# Mutating a minibinder against archaeal nascent polypeptide-associated complex protein

The target is the nascent polypeptide-associated complex protein from Archaea.

Target sequence: MKLGDRQARRMMERMGINMKEMPGVEEVIIRTAEKEIHIRNAAVSEVNAQGNRVFQVVGEVEEVARERKTFSDEDILLVQQQANVTREKAIAALEEAEGEVARAILKLTS

Starting binder sequence: GEFEVLTLSVDDDGYRAFTLKNKNGQTAVLVGPASIIEFLKAALEEVEEEEEDEERVIKFTFENGDNFVVAAFIALLFFLFNGDEDVEIEITVQ

Modelled complex:
């Protein structure tokens, strides 16, 4: 089947496939475990059917190191209490754990 | 103001991101469920290209075409060959 651009869109609509551009989006941020991908001046298209979604993002792509999570005084106290350590050791563990309380406690108690 | 930032988390919900460039040097990132993204990547490697009278015909055959997967692949091909008026795309769904 050969499809022209306009007829392809109409065929997809008849098949119950929602394909739409998302106007007003200027930036897309894709967060992975290890990095963030920032797409500026982004043109976003979404294909959506029956709860499945695929995004196609065209733009200026930049990979950025993931920012460290911050932690509060309450997080520090929780680590101190659970791991029975000084405040300074709790802070160091939280810095190594990128702000994740459970991981900091595991480092200190295992 | 009126700016919108779309944030998508991958690897937390079984999502994958796939980055590709078209012939005009534009870059796109495809984001979606891992199984669909892996299928689209594999399908792209199976695309057949023919040249007829200075025209390129890009061909692909879906053996068990899901409408959603077909639509996503067509959108991907339109990006890859965007602005190339000498390219026709031919999709067969069996």

All structures and binding changes described here are computed predictions, not measurements.

## Ser9 to Asp, Ala28 to Val, Phe78 to Tyr

The starting binder is our first template, the design to beat. This variant has aspartate in place of Ser9, valine in place of Ala28 and tyrosine in place of Phe78. Ser9 grazes target Arg31, Ala28 rests on target Val58, and Phe78, in helix 2, meets target Asp5 and Ala8.

The combination is likely a wash, so the template stays. Asp9 forms a salt bridge with target Arg31, Tyr78 hydrogen-bonds to target Asp5, and Val28 keeps alanine's contact. The new polar bonds may only repay the cost of shedding water.

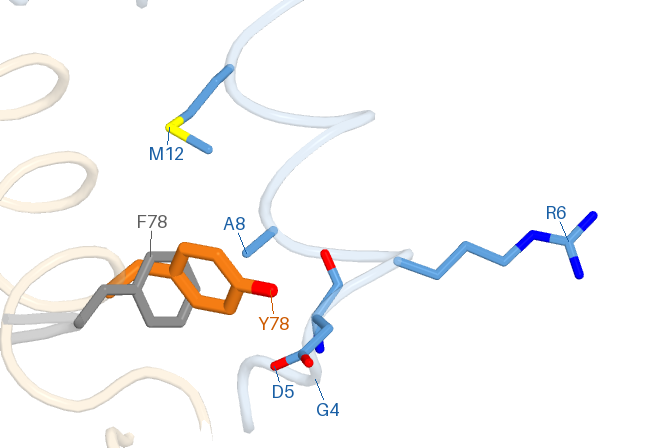
Tyrosine (orange) in place of Phe78 (gray, overlaid from the old binder), with target Gly4, Asp5, Arg6, Ala8 and Met12 in blue. In every panel, a dashed line is a polar contact in that particular model; a bond that most other predictions lack is treated as absent in the text.

## Leu8 to Ser

Next comes serine in place of Leu8, a strand 1 residue that pairs its backbone with target Ile29 and Arg31 and leans on target Phe55.

Following this mutation, the complex is predicted to be less stable. The binder shifts, leaving Ser8 only faintly in touch with target Arg31 and Thr32. Leucine's hydrophobic side chain probably helps hold the paired strands in place.

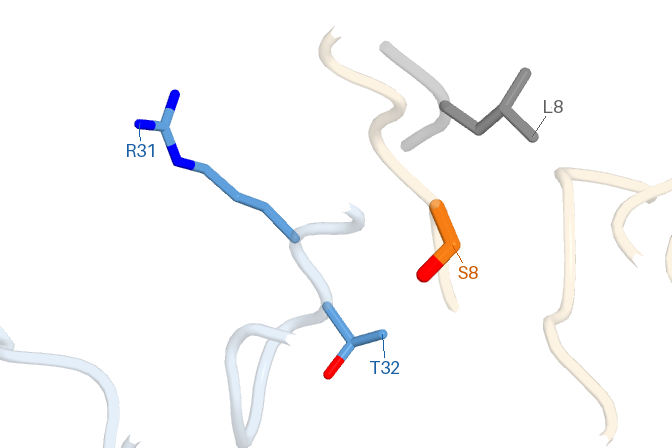
Serine in place of Leu8, old binder overlaid, with target Arg31 and Thr32.

## Glu4 to Ile, Ile89 to Met

Here we have isoleucine in place of Glu4 and methionine in place of Ile89. Glu4, in the opening loop, makes backbone hydrogen bonds with target Gly24 and Glu26, while Ile89, in strand 6, brushes target Leu3.

The pair likely makes the binder neither tighter nor looser than the template. Ile4 keeps those bonds and lies against target Gly24 and Val25, and Met89 stays peripheral. Position 4 seems to work mainly through its backbone.

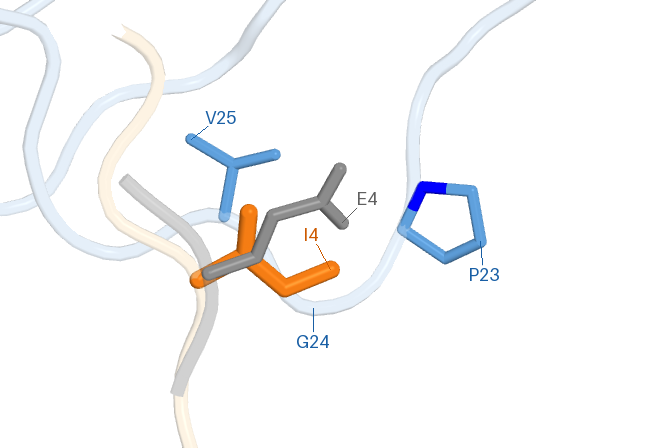
Isoleucine in place of Glu4, with target Pro23, Gly24 and Val25.

## Phe3 to Leu, Asp11 to Gln

Two loops change, with leucine in place of Phe3 and glutamine in place of Asp11. Phe3 lies on target Glu26, and Asp11 skims target Thr32 and Ala33.

The variant's predicted affinity comes out even with the template's. Leu3 finds no lasting partner and Gln11 makes only glancing contacts, which suggests that the ring at position 3 is dispensable.

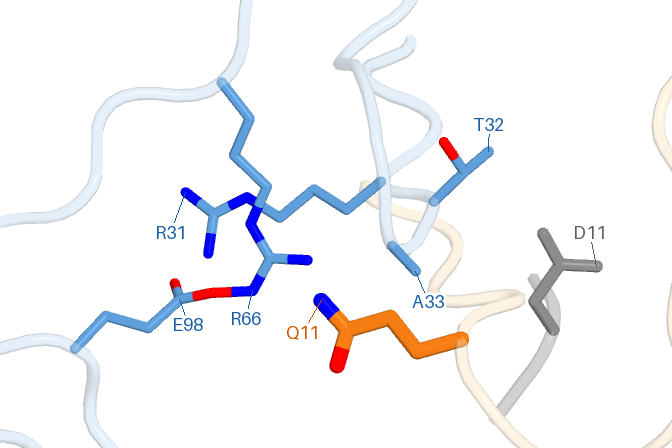
Glutamine in place of Asp11, with target Arg31, Thr32, Ala33, Arg66 and Glu98.

## Ile74 to Trp

This variant puts tryptophan in place of Ile74, where binder helix 2 meets Met12 on a target helix.

The mutation is predicted to weaken affinity. The binder can no longer be placed reliably, so there are no new contacts to interpret. The indole may be too large for the space between the helices.

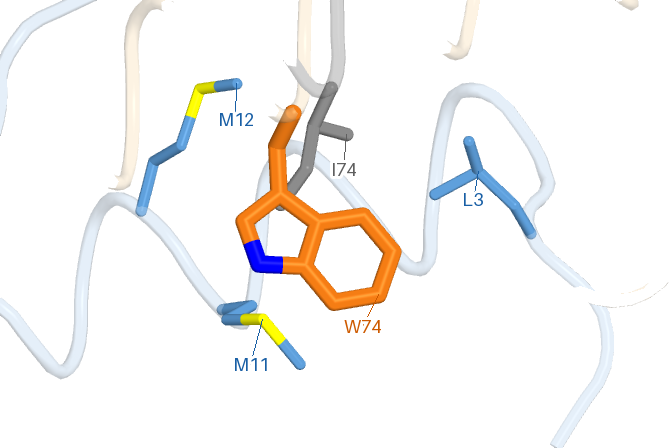
Tryptophan in place of Ile74, with target Leu3, Met11 and Met12.

## Phe3 to Gly, Glu4 to Asp

The opening loop takes glycine in place of Phe3 and aspartate in place of Glu4. Both old residues contact target Glu26, and Glu4 also bonds to target Gly24.

The variant is expected to bind about as well as the template. Gly3 makes little contact, but Asp4 has backbone bonds to target Gly24, Glu26 and Glu27. Again the main chain appears to be what counts.

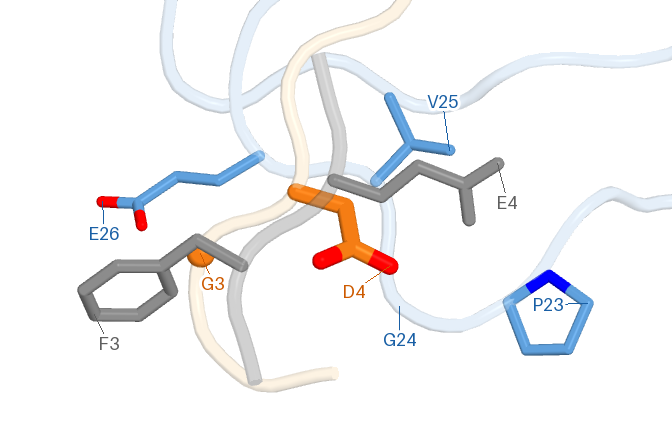
Aspartate in place of Glu4 and glycine in place of Phe3, with target Pro23 through Glu26.

## Leu30 to Phe

In strand 3, phenylalanine goes in place of Leu30, which sits against target Gln56.

This is likely an improvement, and the variant becomes the template. Phe30 has the same partner, while binder Phe79 loses its own contact with that glutamine. The contacts alone do not explain the gain, though a flat ring may cover the glutamine side chain better than leucine does.

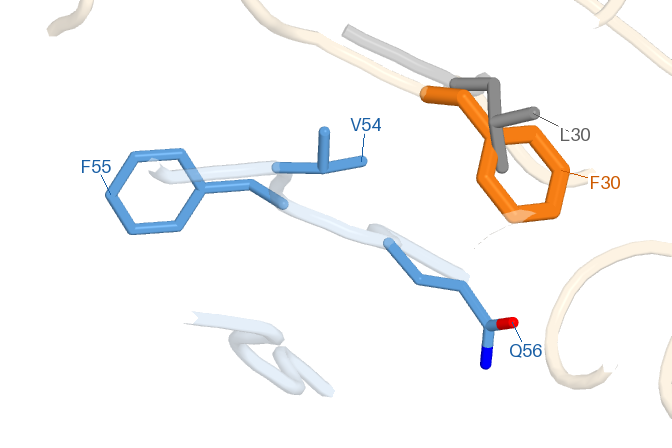
Phenylalanine in place of Leu30, with target Val54, Phe55 and Gln56.

## Ala28 to Phe

On the same face of strand 3 comes phenylalanine in place of Ala28, the neighbour of target Val58.

With this mutation, the modelled complex is far less stable. Phe28 reaches target Gln56 as well as Val58, but binder Thr27 loses its backbone bond to target Gly59, and binder Asn67 leaves target Met15 and Ile17. The ring probably acts as a wedge, opening the interface elsewhere.

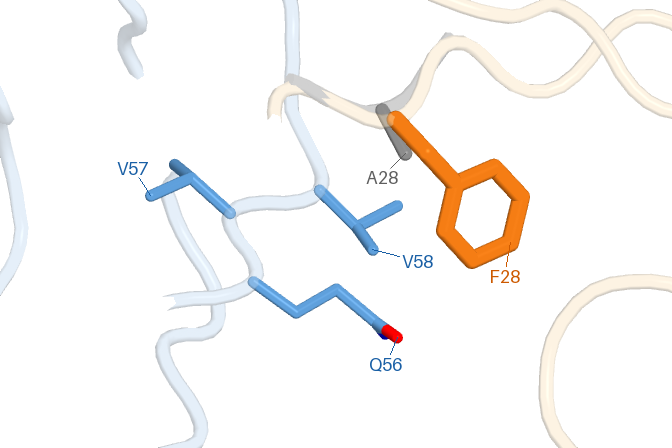
Phenylalanine in place of Ala28, with target Gln56, Val57 and Val58.

## Gln26 to Thr, Glu85 to Leu

This variant has threonine in place of Gln26 and leucine in place of Glu85. Gln26, in strand 3, just reaches target Val58, and Glu85, in a loop, has a backbone bond to target Met1.

Together they likely make the binder looser than the template. Thr26 remains marginal, Leu85 trades the backbone bond for contact with target Leu3, and binder Val10 comes off target Ile30. That trade may be a poor one, but neither mutation is tested alone.

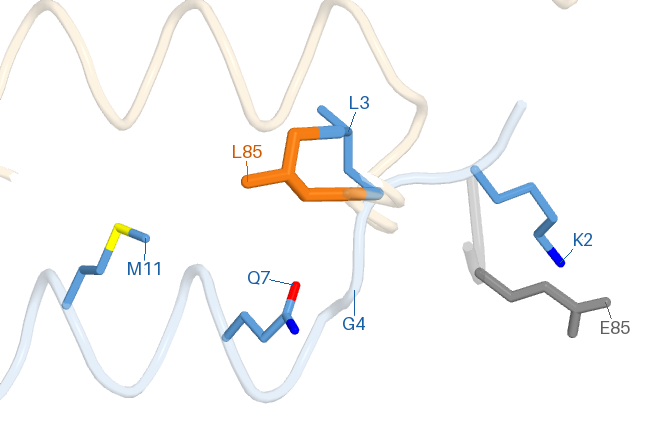
Leucine in place of Glu85, old binder overlaid, with target Lys2, Leu3, Gly4, Gln7 and Met11.

## Val5 to Asn

Strand 1 takes asparagine in place of Val5, which lies across target Glu27 and Ile29.

Computed affinity comes out level with the template's. Asn5 retains only a light touch on target Glu27, so valine's packing apparently contributes little.

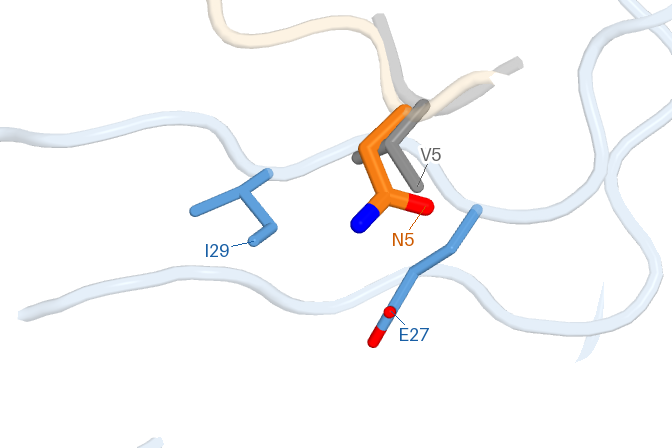
Asparagine in place of Val5, with target Glu27 and Ile29.

## Ile36 to Tyr

In helix 1, tyrosine goes in place of Ile36, which abuts target Asn52.

This mutation sharply weakens predicted affinity, and no trustworthy arrangement of the complex emerges. A plausible reading is that the site has room for a compact side chain but not for a long phenol.

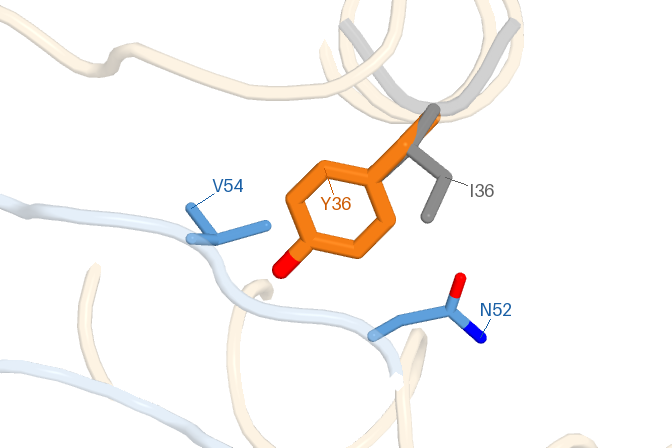
Tyrosine in place of Ile36, with target Asn52 and Val54.

## Glu4 to Lys

Lysine in place of Glu4 reverses the charge of a residue whose backbone bonds to target Gly24 and Glu26.

The variant is predicted to be equivalent to the template as a binder. Lys4 makes backbone bonds with target Glu26 and Glu27. Even beside these acidic residues, positive charge seems to earn nothing.

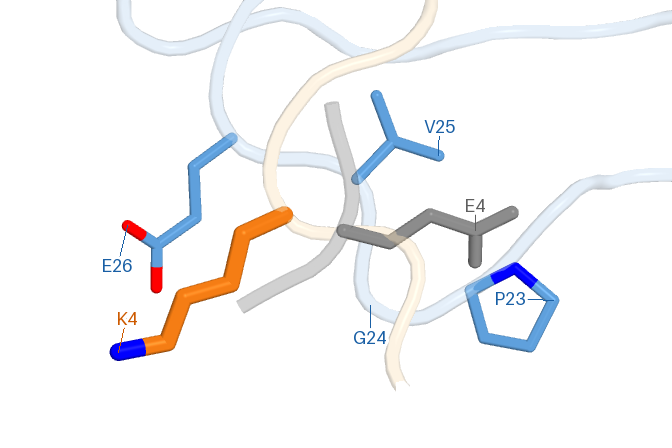
Lysine in place of Glu4, with target Pro23 through Glu26.

## Phe68 to Val, Ile91 to Val

Now we have valine in place of Phe68 and valine in place of Ile91. Phe68, in helix 2, spreads over target Val47, Asn48, Ala49, Asn52, Arg53 and Val54. Ile91, in strand 6, has no consistent target partner.

The pair is likely an improvement, and both mutations join the template. Val68 keeps target Val47, Ala49, Asn52 and Val54, while Val91 meets target Met11 and Met15. Binder Val70, Ala71 and Ala72 gain target Ile17, Val47 and Val54 respectively, though a few contacts lapse elsewhere. Removing the ring may let helix 2 settle closer, but either mutation could be responsible.

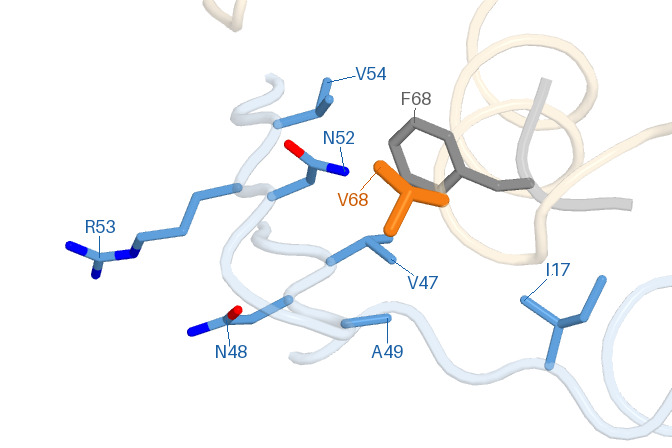
Valine in place of Phe68, with target Ile17, Val47 through Ala49 and Asn52 through Val54.

## Glu4 to Pro, Ser9 to Asp, Ala17 to Met

This variant combines proline in place of Glu4, aspartate in place of Ser9 and methionine in place of Ala17. In the current template, Glu4 touches target Gly24 and pairs with the backbone of target Glu26 and Glu27. Ser9 grazes target Arg31, and Ala17, in strand 2, scarcely reaches target Ile30.

Following these mutations, the complex is predicted to be more stable, and all three are carried forward. Pro4 preserves the pairing and rests on target Glu26, Met17 reaches target Ile37, and binder Val10 regains target Ile30. Asp9 forms no salt bridge this time. A stiffer loop or added hydrophobic burial could explain the gain, but their shares cannot be separated.

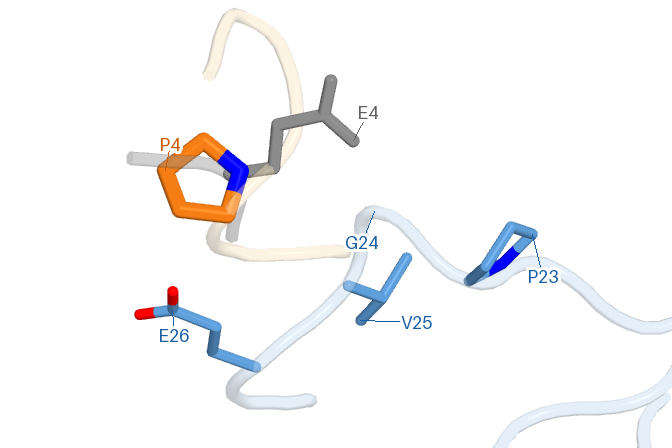
Proline in place of Glu4, with target Pro23 through Glu26.

## Leu8 to Phe, Ala28 to Leu, Asn67 to Val

Next are phenylalanine in place of Leu8, leucine in place of Ala28 and valine in place of Asn67. Leu8 leans on target Phe55, Ala28 now only brushes target Val57 and Val58, and Asn67 meets target Ile17.

The set likely makes the binder much looser than the template. Phe8 adds target Val28 and Ile30, Leu28 meets target Gln56, and Val67 keeps its partner. However, binder Leu6 loses target Val28 and Phe55, and binder Val29 loses target Ile30. The larger side chains may simply displace neighbours that were already well seated.

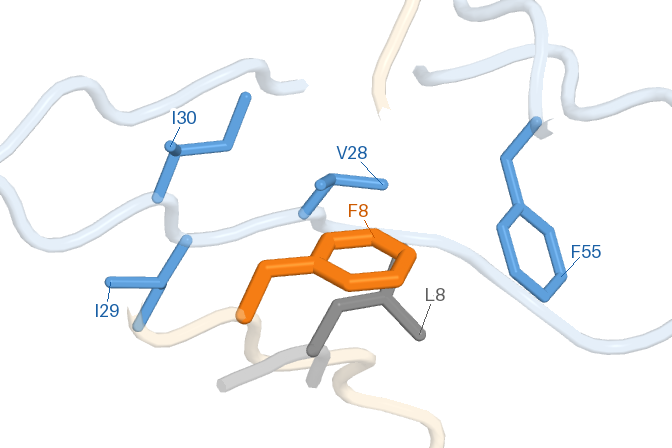
Phenylalanine in place of Leu8, with target Val28, Ile29, Ile30 and Phe55.

## Thr7 to Val

Strand 1 receives valine in place of Thr7, which lies along target Arg31.

Predicted affinity comes out even, and the template keeps threonine. Val7 makes the same contact with nearly the same shape, so the hydroxyl seems unimportant.

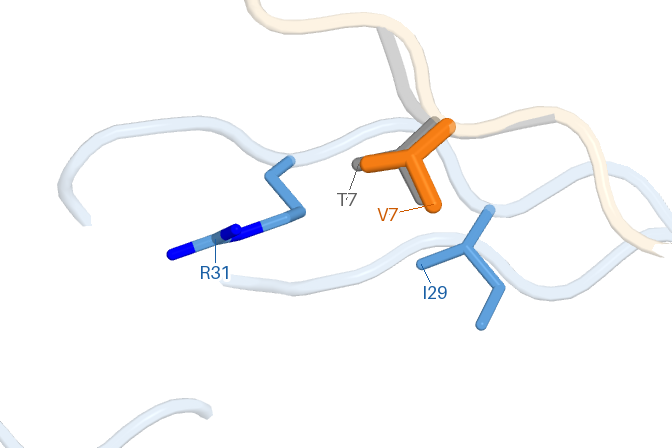
Valine in place of Thr7, with target Ile29 and Arg31.

## Ile74 to Ser, Asn82 to His, Glu88 to Tyr

Here we have serine in place of Ile74, histidine in place of Asn82 and tyrosine in place of Glu88. Ile74 now nestles among target Ala8, Met11, Met12 and Met15. Asn82, in a loop, skims target Leu3 and Gly4, and Glu88, in strand 6, has no regular partner.

These mutations greatly weaken predicted affinity. Ser74 and His82 hold no lasting contact, Tyr88 finds target Lys2, and binder Val68 and Val91 lose target Val54 and Met11 respectively. Loss of the hydrophobic anchor at position 74 is a plausible cause, although it is not isolated.

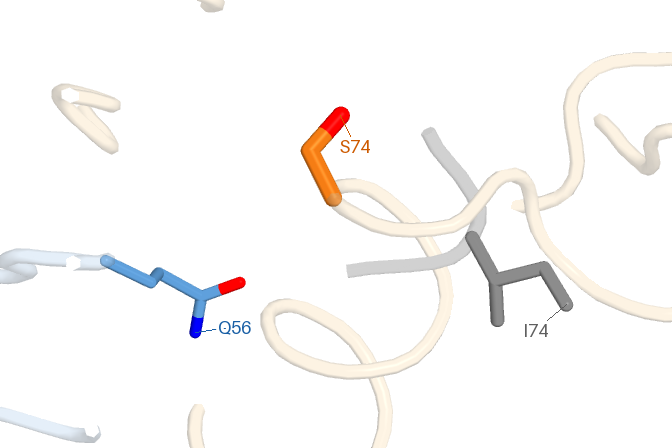
Serine in place of Ile74, old binder overlaid, with target Gln56.

## Leu6 to Glu, Val31 to Lys, Glu88 to Gln

This variant has glutamate in place of Leu6, lysine in place of Val31 and glutamine in place of Glu88. Leu6 sits among target Met22, Val25, Val28 and Phe55 and pairs with target Glu27 and Ile29. Val31 touches target Ile30 and pairs with target Phe55, while Glu88 is unengaged.

The variant is predicted to be a far weaker binder than the template. Glu6 disengages, Lys31 keeps only its backbone bond, and Gln88 remains free. Binder Pro4 and Val5 lose contacts too. Charges probably cannot be buried in this hydrophobic patch, and the start of strand 1 seems to peel away.

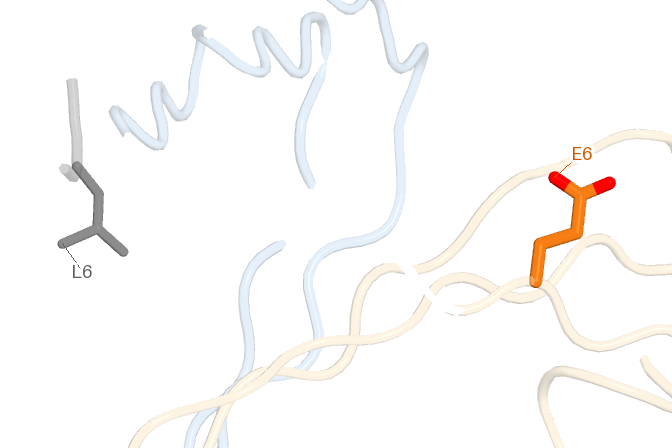
Glutamate in place of Leu6, old binder overlaid, with no target residue near enough to draw.

## The resulting design and what the target wants

The best design has proline in place of Glu4, aspartate in place of Ser9, methionine in place of Ala17, phenylalanine in place of Leu30, and valine in place of both Phe68 and Ile91. It is predicted to bind far better than the starting binder, with a confidently modelled interface.

Final sequence: GEFPVLTLDVDDDGYRMFTLKNKNGQTAVFVGPASIIEFLKAALEEVEEEEEDEERVIKFTFENGDNVVVAAFIALLFFLFNGDEDVEIEVTVQ

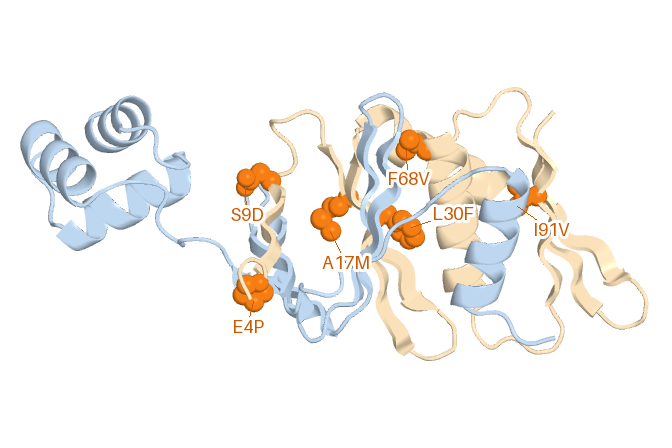
The whole final complex, with the target pale blue, the binder pale orange and side chains that differ from the start as orange spheres.

The predictions favor a binder that pairs with two target strands. Binder Pro4, Leu6, Leu8 and Val10 bond along the backbone from target Glu26 to Arg31, while binder Thr27, Val29 and Val31 pair with target Gly59, Val57 and Phe55. Aliphatic side chains at binder positions 6, 8, 29 and 31 cover the patch around target Val28, Ile30 and Phe55. Phenylalanine at binder position 30, against target Gln56, is the only gain traced to a single mutation. Binder Pro4 and Met17 are favored as part of a group.

They also favor compact hydrophobic residues on helix 2 and strand 6. Binder Ile74 and Val91 face the target's methionine-rich helix, and binder Val68, introduced together with Val91, fits against target Val47, Ala49 and Val54.

The predictions disfavor phenylalanine at binder position 28, tyrosine at 36, tryptophan at 74 and serine at 8. Combined mutations also argue against charges at 6 and 31, serine at 74 and extra bulk at 8 and 28. Binder positions 3, 4, 5, 7, 9 and 11 tolerate the substitutions tried. Added contacts are no guarantee of better predicted binding, especially when they cost the strand pairing or the hydrophobic packing already in place.